Designing a nanobody against an Actinomycetota glyoxalase

The surface this nanobody covers on its target, a glyoxalase from Actinomycetota, is a stretch of strands mixing hydrophobic and polar side chains, bordered by polar loops and a piece of helix. All structures and binding outcomes here are computed rather than measured.

Target sequence: MENNITETPSMVWPTLIYNDAPAAIKFLKAVGFTAAIVVPNDEDASVIEHCQLRWPEGGGVMLGTAGRDGNEFSQRPTGGGAVYVVTAGPDQAFERAVAAGASVFRQMEGQDYGGRGGTVADAEGNLWSFGDYRGE

Starting nanobody: QVQLQESGGGLVQPGGSLRLSCAASGTNFGTLYNGWYRQAPGKERELVASIVLVFDISYAESVEGRFTISRDNVKNTLYLQMNSLKPEDTAMYYCRDKVGGSWGQGTQVTVSS

This is the structural model for those sequences.
């Protein structure tokens, strides 16, 4: 019990872009993320300039609206991301994602002794995997 | 409350350069999202440049290629390097913490012969 994920700063942050960033934030919150920072555009609140979402067990992701004028970073293609979320509750996270409208990319499965995992696609095609494998 | 203080404005000739600084005081500014805005007489305040992370930078079309935003996290200071200045760049320039919503008091830039 020497490591506390909530006390360790995240060192890697996937940074995604979405055509409909408000809908993506709503989806990710339904999956189990907490929105720590949401900065909408001053003139059009449906345009999200920056958003940071945290996972309760540690880590997080960033996102913003695709195609923002004068912002080269947001001109990347949407839908090409894949994120693996390590969690003690992969079945529950997967179920919340499907209930929130995600498509099943790979059904939740695993062995009796561990190694559970499954993958969904969000509305813009980004893949979200949930599993209990912690990496090496 | 965070206090923001701009400096570096002044009078320059067309084609000249200025470097604006914005220093934060009080509680550690520490925010990931800062911007420079400007307001010319009789016009609305407009975004000039903003920075999130080292790579996520936005510029207004009118300044792209001429202005460069940067931040020094050790000094908690936001910069705006302004090159090839034009009379239409004349304005009061403000820095802003876009996460917390704080504004500086502004620094005047005047581009005139």
């Amino acid at each position: 019990m020497e490591n506390n994920i909530t006390e360790t700063p995240s060192m890697v942050w996937p940074t995604l872009i979405y055509n409909d960033a408000p809908a993506a934030i709503k989806f990710l919150k339904a999956v189990g993320f907490t929105a720590a920072i949401v900065v909408p555009n001053d003139e059009d609140a449906s345009v999200i300039e920056h958003c940071q979402l945290r996972w309760p067990e540690g880590g997080g992701v960033m996102l913003g609206t695709a195609g923002r004028d004068g912002n080269e970073f947001s001109q990347r293609p949407t839908g090409g991301g894949a994120v693996y979320v390590v969690t003690a509750g992969p079945d529950q996270a997967f179920e919340r994602a499907v209930a929130a409208g995600a498509s099943v990319f790979r059904q939740m499965e695993g062995q009796d002794y561990g190694g559970r995992g499954g993958t969904v696609a969000d509305a813009e095609g980004n893949l979200w995997s949930f599993g209990d494998y912690r990496g090496e | 409350q965070v206090q923001l203080q701009e400096s570096g404005g002044g009078l320059v000739q067309p084609g000249g350069s200025l470097r604006l600084s914005c220093a934060a005081s009080g509680t550690n500014f520490g925010t990931l999202y800062n911007g420079w805005y400007r307001q010319a007489p009789g016009k609305e305040r407009e975004l000039v440049a903003s920075i999130v992370l080292v790579f996520d930078i936005s510029y207004a079309e009118s300044v792209e290629g001429r202005f460069t935003i940067s931040r020094d996290n050790v000094k908690n200071t936001l910069y705006l390097q302004m090159n090839s200045l034009k009379p239409e760049d004349t304005a009061m320039y403000y820095c802003r913490d876009k996460v917390g919503g704080s504004w500086g008091q502004g620094t005047q830039v005047t581009v005139s012969s």

Numbering runs sequentially along each chain, not by an antibody scheme. The target's strands present I37, V39, E49, H50, Q52 and M62, its loops D42 and R68 through N71, and its helix E72 and F73. Each design edits the current lead, the best nanobody so far, and its edits carry forward only if it takes over.

1. In the starting CDR2, L53 rests on target M62, I57 grazes target G70 through E72, and D56 forms a salt bridge with target R68, hydrogen-bonds to N71 and touches F73. V99 in CDR3 meets target I37. Is a design with L53W, D56V, I57S and V99S a stronger binder? No, it is predicted to be far weaker. No reliable pose emerges, so blaming the loss of D56's polar contacts is only an inference.

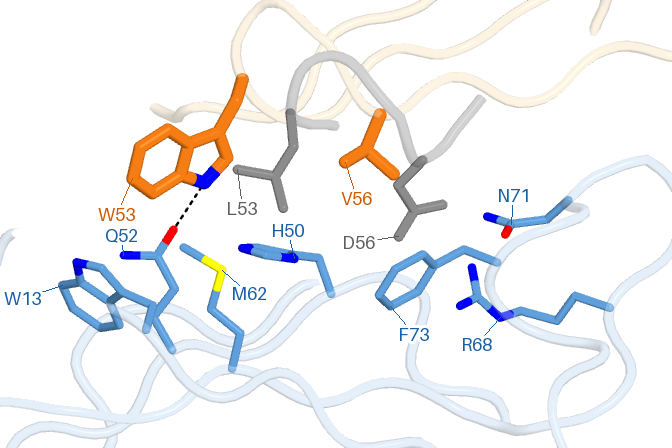
L53W and D56V are shown near target M62, R68, N71 and F73, with old side chains gray, new ones orange and target residues blue. Only one of the repeated predictions is pictured each time, with dashes for its possible hydrogen bonds; only those that persist from model to model count as bonds in the text.

2. Y33 in CDR1 lies against target V39, E49 and H50, hydrogen-bonding to E49, while V54 in CDR2 has no steady partner. Would Y33F and V54H compromise the binder's hold? Unlikely; the predicted hold tightens greatly, and this design becomes the current lead. F33 keeps the packing without the hydrogen bond, and H54 makes no lasting contact. Perhaps burying the hydroxyl costs more than its bond repays, though either edit could contribute.

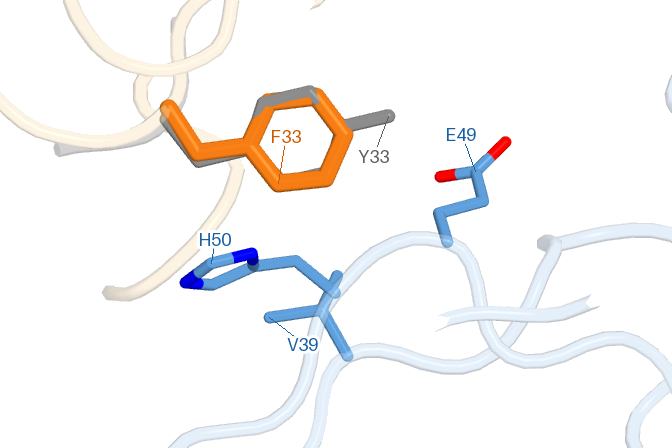
Y33F is shown with target V39, E49 and H50.

3. F55 leans on target F73, S58 hydrogen-bonds to target N71, Y59 bonds backbone to backbone with target G70, and K98 in CDR3 pairs with target E49. Would a design with F55R, S58T, Y59D and K98R outcompete the current lead? No, it is expected to lose heavily. It cannot be placed with confidence, possibly because the new charges disturb CDR2's fit.

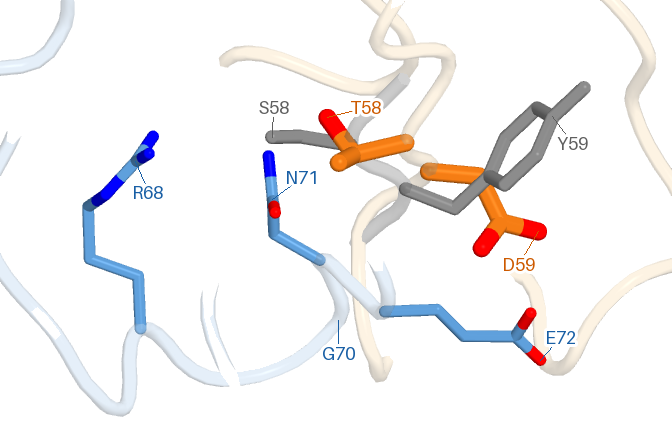
S58T and Y59D, laid onto the earlier design's pose, appear beside target R68, G70, N71 and E72.

4. D56 and S58 both hydrogen-bond to target N71, and D56 also engages target R68 and F73. What verdict would you give D56L with S58A? Strongly unfavourable; predicted binding falls steeply. No dependable pose results. Neither new side chain can hydrogen-bond, which probably suits this polar loop poorly.

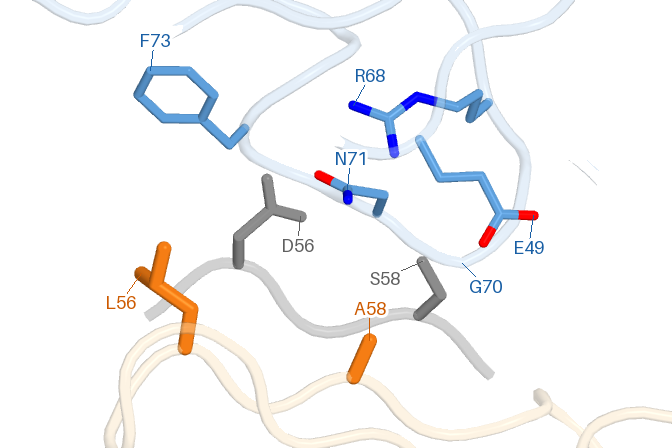
D56L and S58A are drawn near target R68, N71 and F73.

5. L32 in CDR1 sits against target I37, H50 and Q52, and F33 against target V39, E49 and H50. Do L32E and F33M make a stronger binder? No, the prediction is a weaker one. E32 has no steady contact, while M33 keeps the ring's neighbours. A charge may be unwelcome near target I37, or a flexible chain may pack less well than a ring.

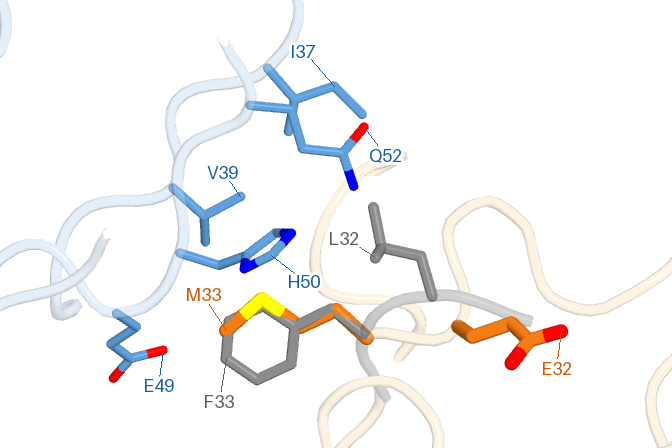
F33M and L32E appear with target I37, V39, E49, H50 and Q52.

6. T31 in CDR1 has no regular partner, and F33 covers target V39, E49 and H50. Would T31L and F33Y compromise the hold? Yes, the modelled hold loosens. L31 stays unengaged, and Y33 regains its hydrogen bond to target E49. Together with design 2, this suggests that the site prefers the ring without its hydroxyl.

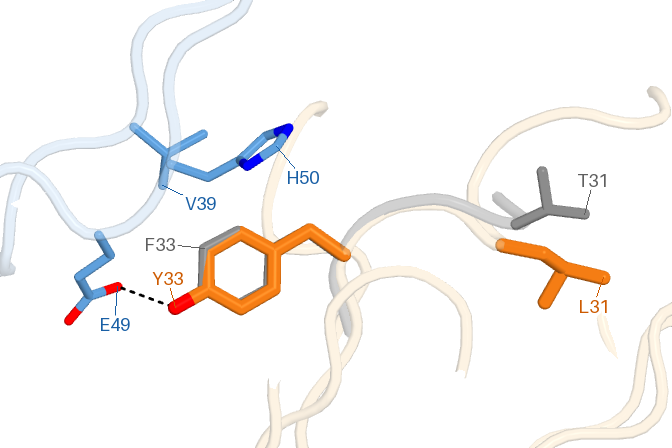
F33Y and T31L are shown with target V39, E49 and H50.

7. F33 covers the target's strands, while F55, D56 and Y59 between them hold target R68, G70, N71 and F73. Would a design with F33V, F55Y, D56T and Y59I outcompete the current lead? No, it is predicted to lose by a wide margin. V33 no longer reaches target E49, Y55 and I59 lack steady contacts, and T56 only brushes target G70 and N71. Binder I57 gains target E49, but L32 loses target H50 and S58 its bond to target N71, suggesting that CDR2 has slipped.

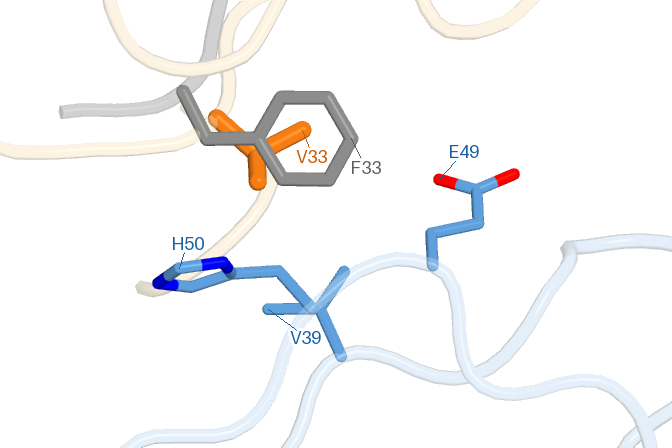
F33V is drawn beside target V39, E49 and H50.

8. D56 meets target R68 and F73 and shares target N71 with S58. What is your verdict on D56L with S58F? Very unfavourable; computed binding drops sharply. The pose is uncertain, but as in design 4, hydrophobic side chains probably leave the loop's polar groups without partners.

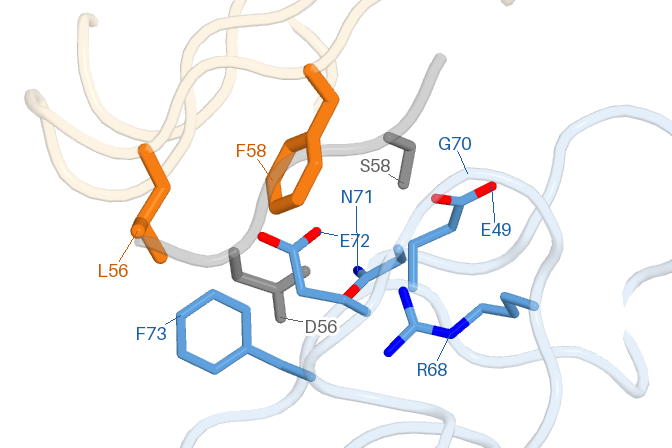
S58F and D56L appear near target R68, G70, N71 and F73.

9. S58 bonds to target N71, and V99 now only skims target I37 and V39. Is the design with S58G and V99T a stronger binder? No, it is modelled as much weaker. No convincing pose appears. Glycine removes a hydroxyl and may loosen the backbone, although V99T could share the blame.

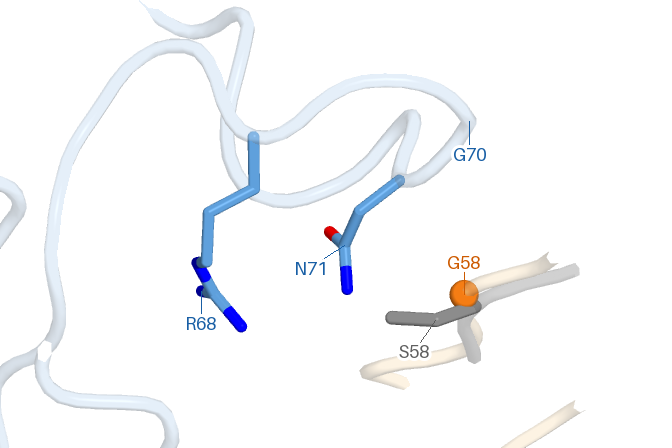
S58G is shown with target R68, G70 and N71.

10. L32 touches target I37, H50 and Q52, V52 in CDR2 rests on target H50, and T31 and G100 have no steady partners. Would T31L, L32I, V52I and G100T compromise the hold? Unlikely; the predicted hold stays about the same, and the current lead stands. I32 only grazes its neighbours, while I52 still meets target H50. These hydrophobic exchanges seem to be tolerated.

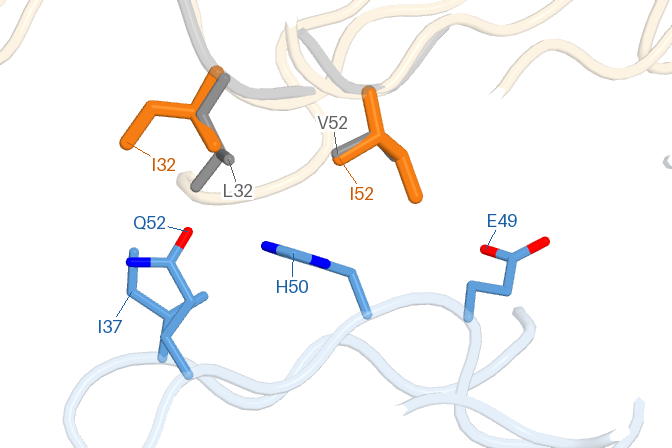
L32I and V52I are drawn with target I37, E49, H50 and Q52.

11. The F33 ring contacts target V39, E49 and H50, and the F55 ring contacts target F73. Would a design with F33I and F55V outcompete the current lead? No, it is expected to lose. V55 still reaches target F73, but I33 misses target E49 and L32 loses target H50. Smaller, branched side chains may cover these surfaces less fully.

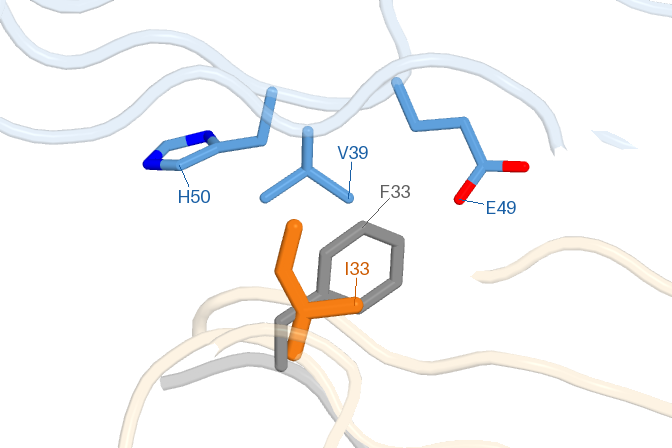
F33I appears beside target V39, E49 and H50.

12. L32 lies on target I37, H50 and Q52, L53 now just brushes target M62, and T31 and N34 make no lasting contact. What verdict would you give T31L, L32T, N34L and L53G? Favourable; predicted binding goes up, and this becomes the current lead. T32 touches the same neighbours lightly, and L31, L34 and G53 have no steady partners, so these contacts do not explain the gain.

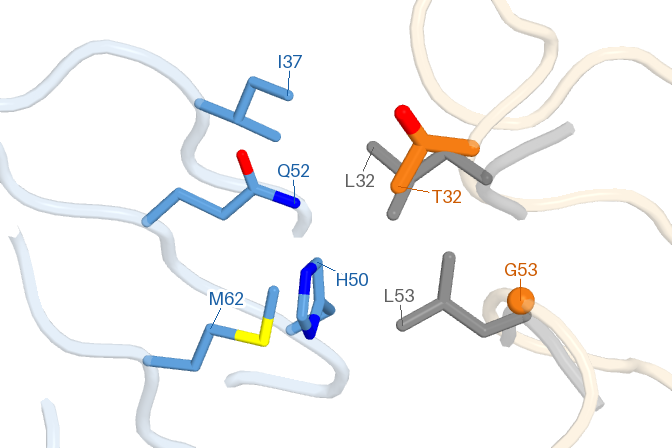
L32T and L53G are shown near target I37, H50, Q52 and M62.

13. In CDR3, R96 forms a salt bridge with target D42, as K98 does with target E49. Do R96L and K98Y make a stronger binder? No, a far weaker one is predicted. L96 is unengaged, and framework Y37 loses its hydrogen bond to target D42. Y98 settles on target I37 and V39 and bonds to the backbone of target V38, while L31 reaches target Q52 and M62. These gains apparently cannot replace the charge pairs.

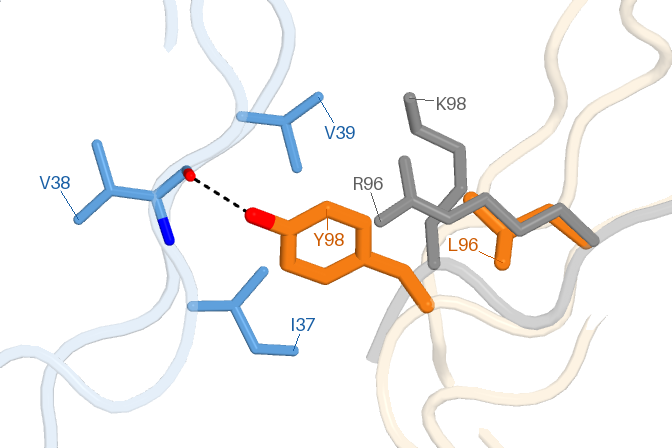
K98Y and R96L appear with target I37, V38 and V39, with the old binder laid onto the new pose.

14. F33 rests on the target's strands. D56, S58 and the backbone of I57 now all hydrogen-bond to target N71, with D56 also touching target F73. Would F33Y, D56E, I57V and S58R compromise the hold? Yes, the prediction is that they weaken it severely. No trustworthy pose is found. Longer side chains may crowd target N71, and the restored hydroxyl may add to the cost.

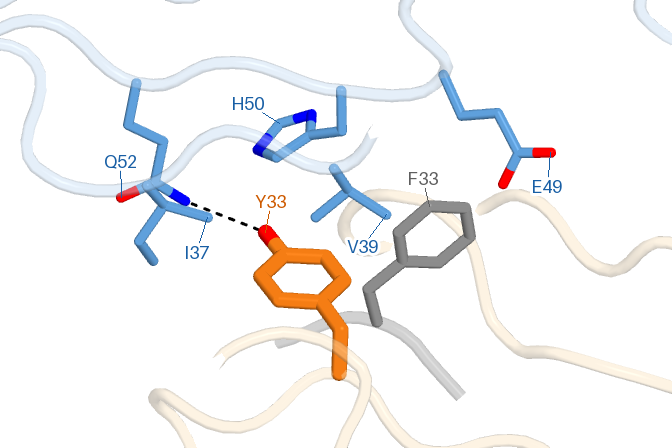
F33Y is drawn among target I37, V39, E49, H50 and Q52.

15. F55 and D56 touch target F73, D56 and S58 bond to target N71, and R96 pairs with target D42. Would a design with F55Y, D56E, S58Q and R96L outcompete the current lead? No, it is predicted to lose. Y55 and E56 keep the old contacts, E56 adds a salt bridge to target R68, and Q58 lies against target N71 while bonding to the backbone of target D69. However, L96 loses target D42 and I57 its backbone bond to target N71, which may outweigh the additions.

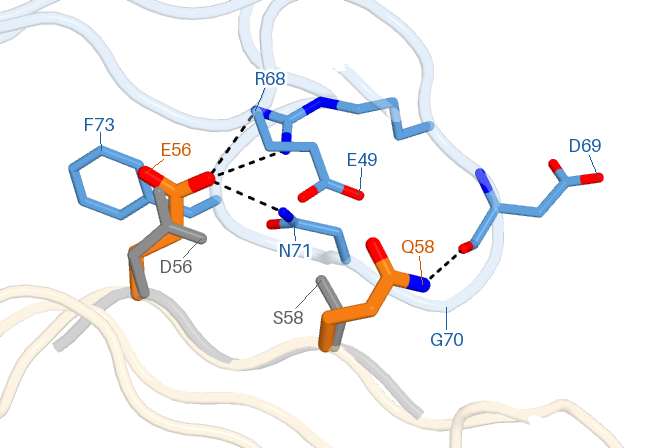
D56E and S58Q are shown with target R68, D69, N71 and F73.

16. T32 skims target I37, H50 and Q52, and G53 has no steady partner. What is your verdict on T32L with G53L? Strongly unfavourable; modelled binding falls a long way. L53 meets target M62, but L32 finds no lasting contact. F33 leaves target V39 and E49, joining F29 on target I37, which V99 loses, and K98 gains target V39. In this background, the larger side chains together seem to push the binder out of position.

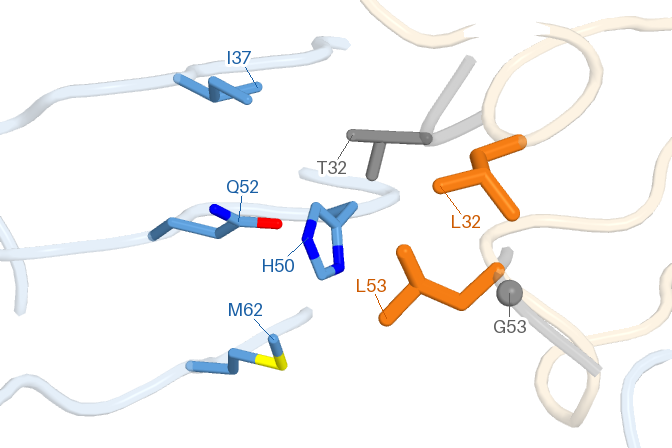
G53L and T32L appear near target I37, H50, Q52 and M62.

17. F33 lies against target V39, E49 and H50, and K98 pairs with that same E49. Is a design with F33D and K98V a stronger binder? No, it is computed to be far weaker. Its pose is unresolved, but placing an acid beside target E49 while removing a positive charge plausibly causes repulsion.

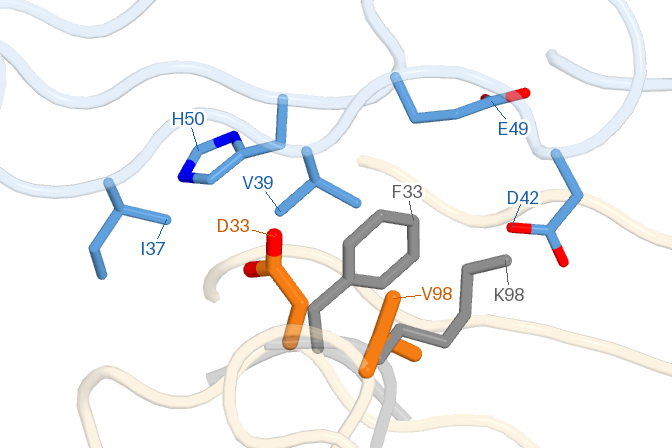
F33D and K98V are drawn with target I37, V39, D42, E49 and H50.

The best overall is design 12, which carries T31L, L32T, Y33F, N34L, L53G and V54H. It is predicted to bind far better than the start, with a confidently modelled interface.

Final nanobody: QVQLQESGGGLVQPGGSLRLSCAASGTNFGLTFLGWYRQAPGKERELVASIVGHFDISYAESVEGRFTISRDNVKNTLYLQMNSLKPEDTAMYYCRDKVGGSWGQGTQVTVSS

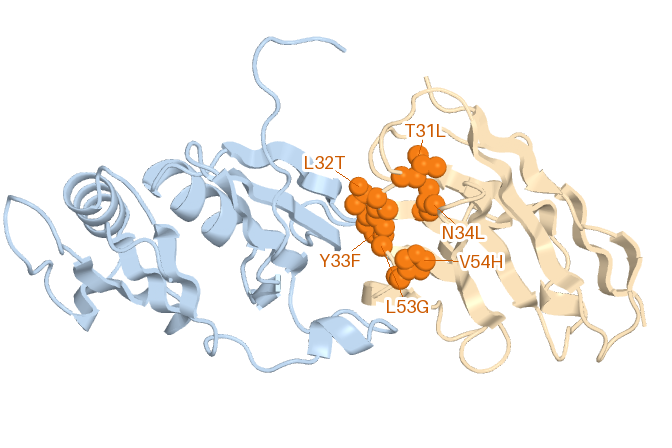
The whole final complex shows the target in pale blue, the binder in pale orange and side chains that differ from the start as orange spheres.

What, then, does this target want from a binder? The predictions favour phenylalanine at binder position 33, over target V39, E49 and H50, supported by hydrophobic side chains at 52 and 99 against target H50 and I37. In CDR2 they favour F55 against target F73 and the short, polar D56 and S58 at target N71, with the backbones of I57 and Y59 bonding to the same loop. They favour positive charges at 96 and 98, opposite target D42 and E49, with framework Y37 also bonding to target D42. In the final background, they prefer the small pair T32 and G53 to leucines.

They argue against hydrophobic or longer replacements at 56 and 58, removing the CDR3 charges, and trading F33 for tyrosine or a non-aromatic residue. Because every design changes several positions at once, each single-residue preference remains an inference.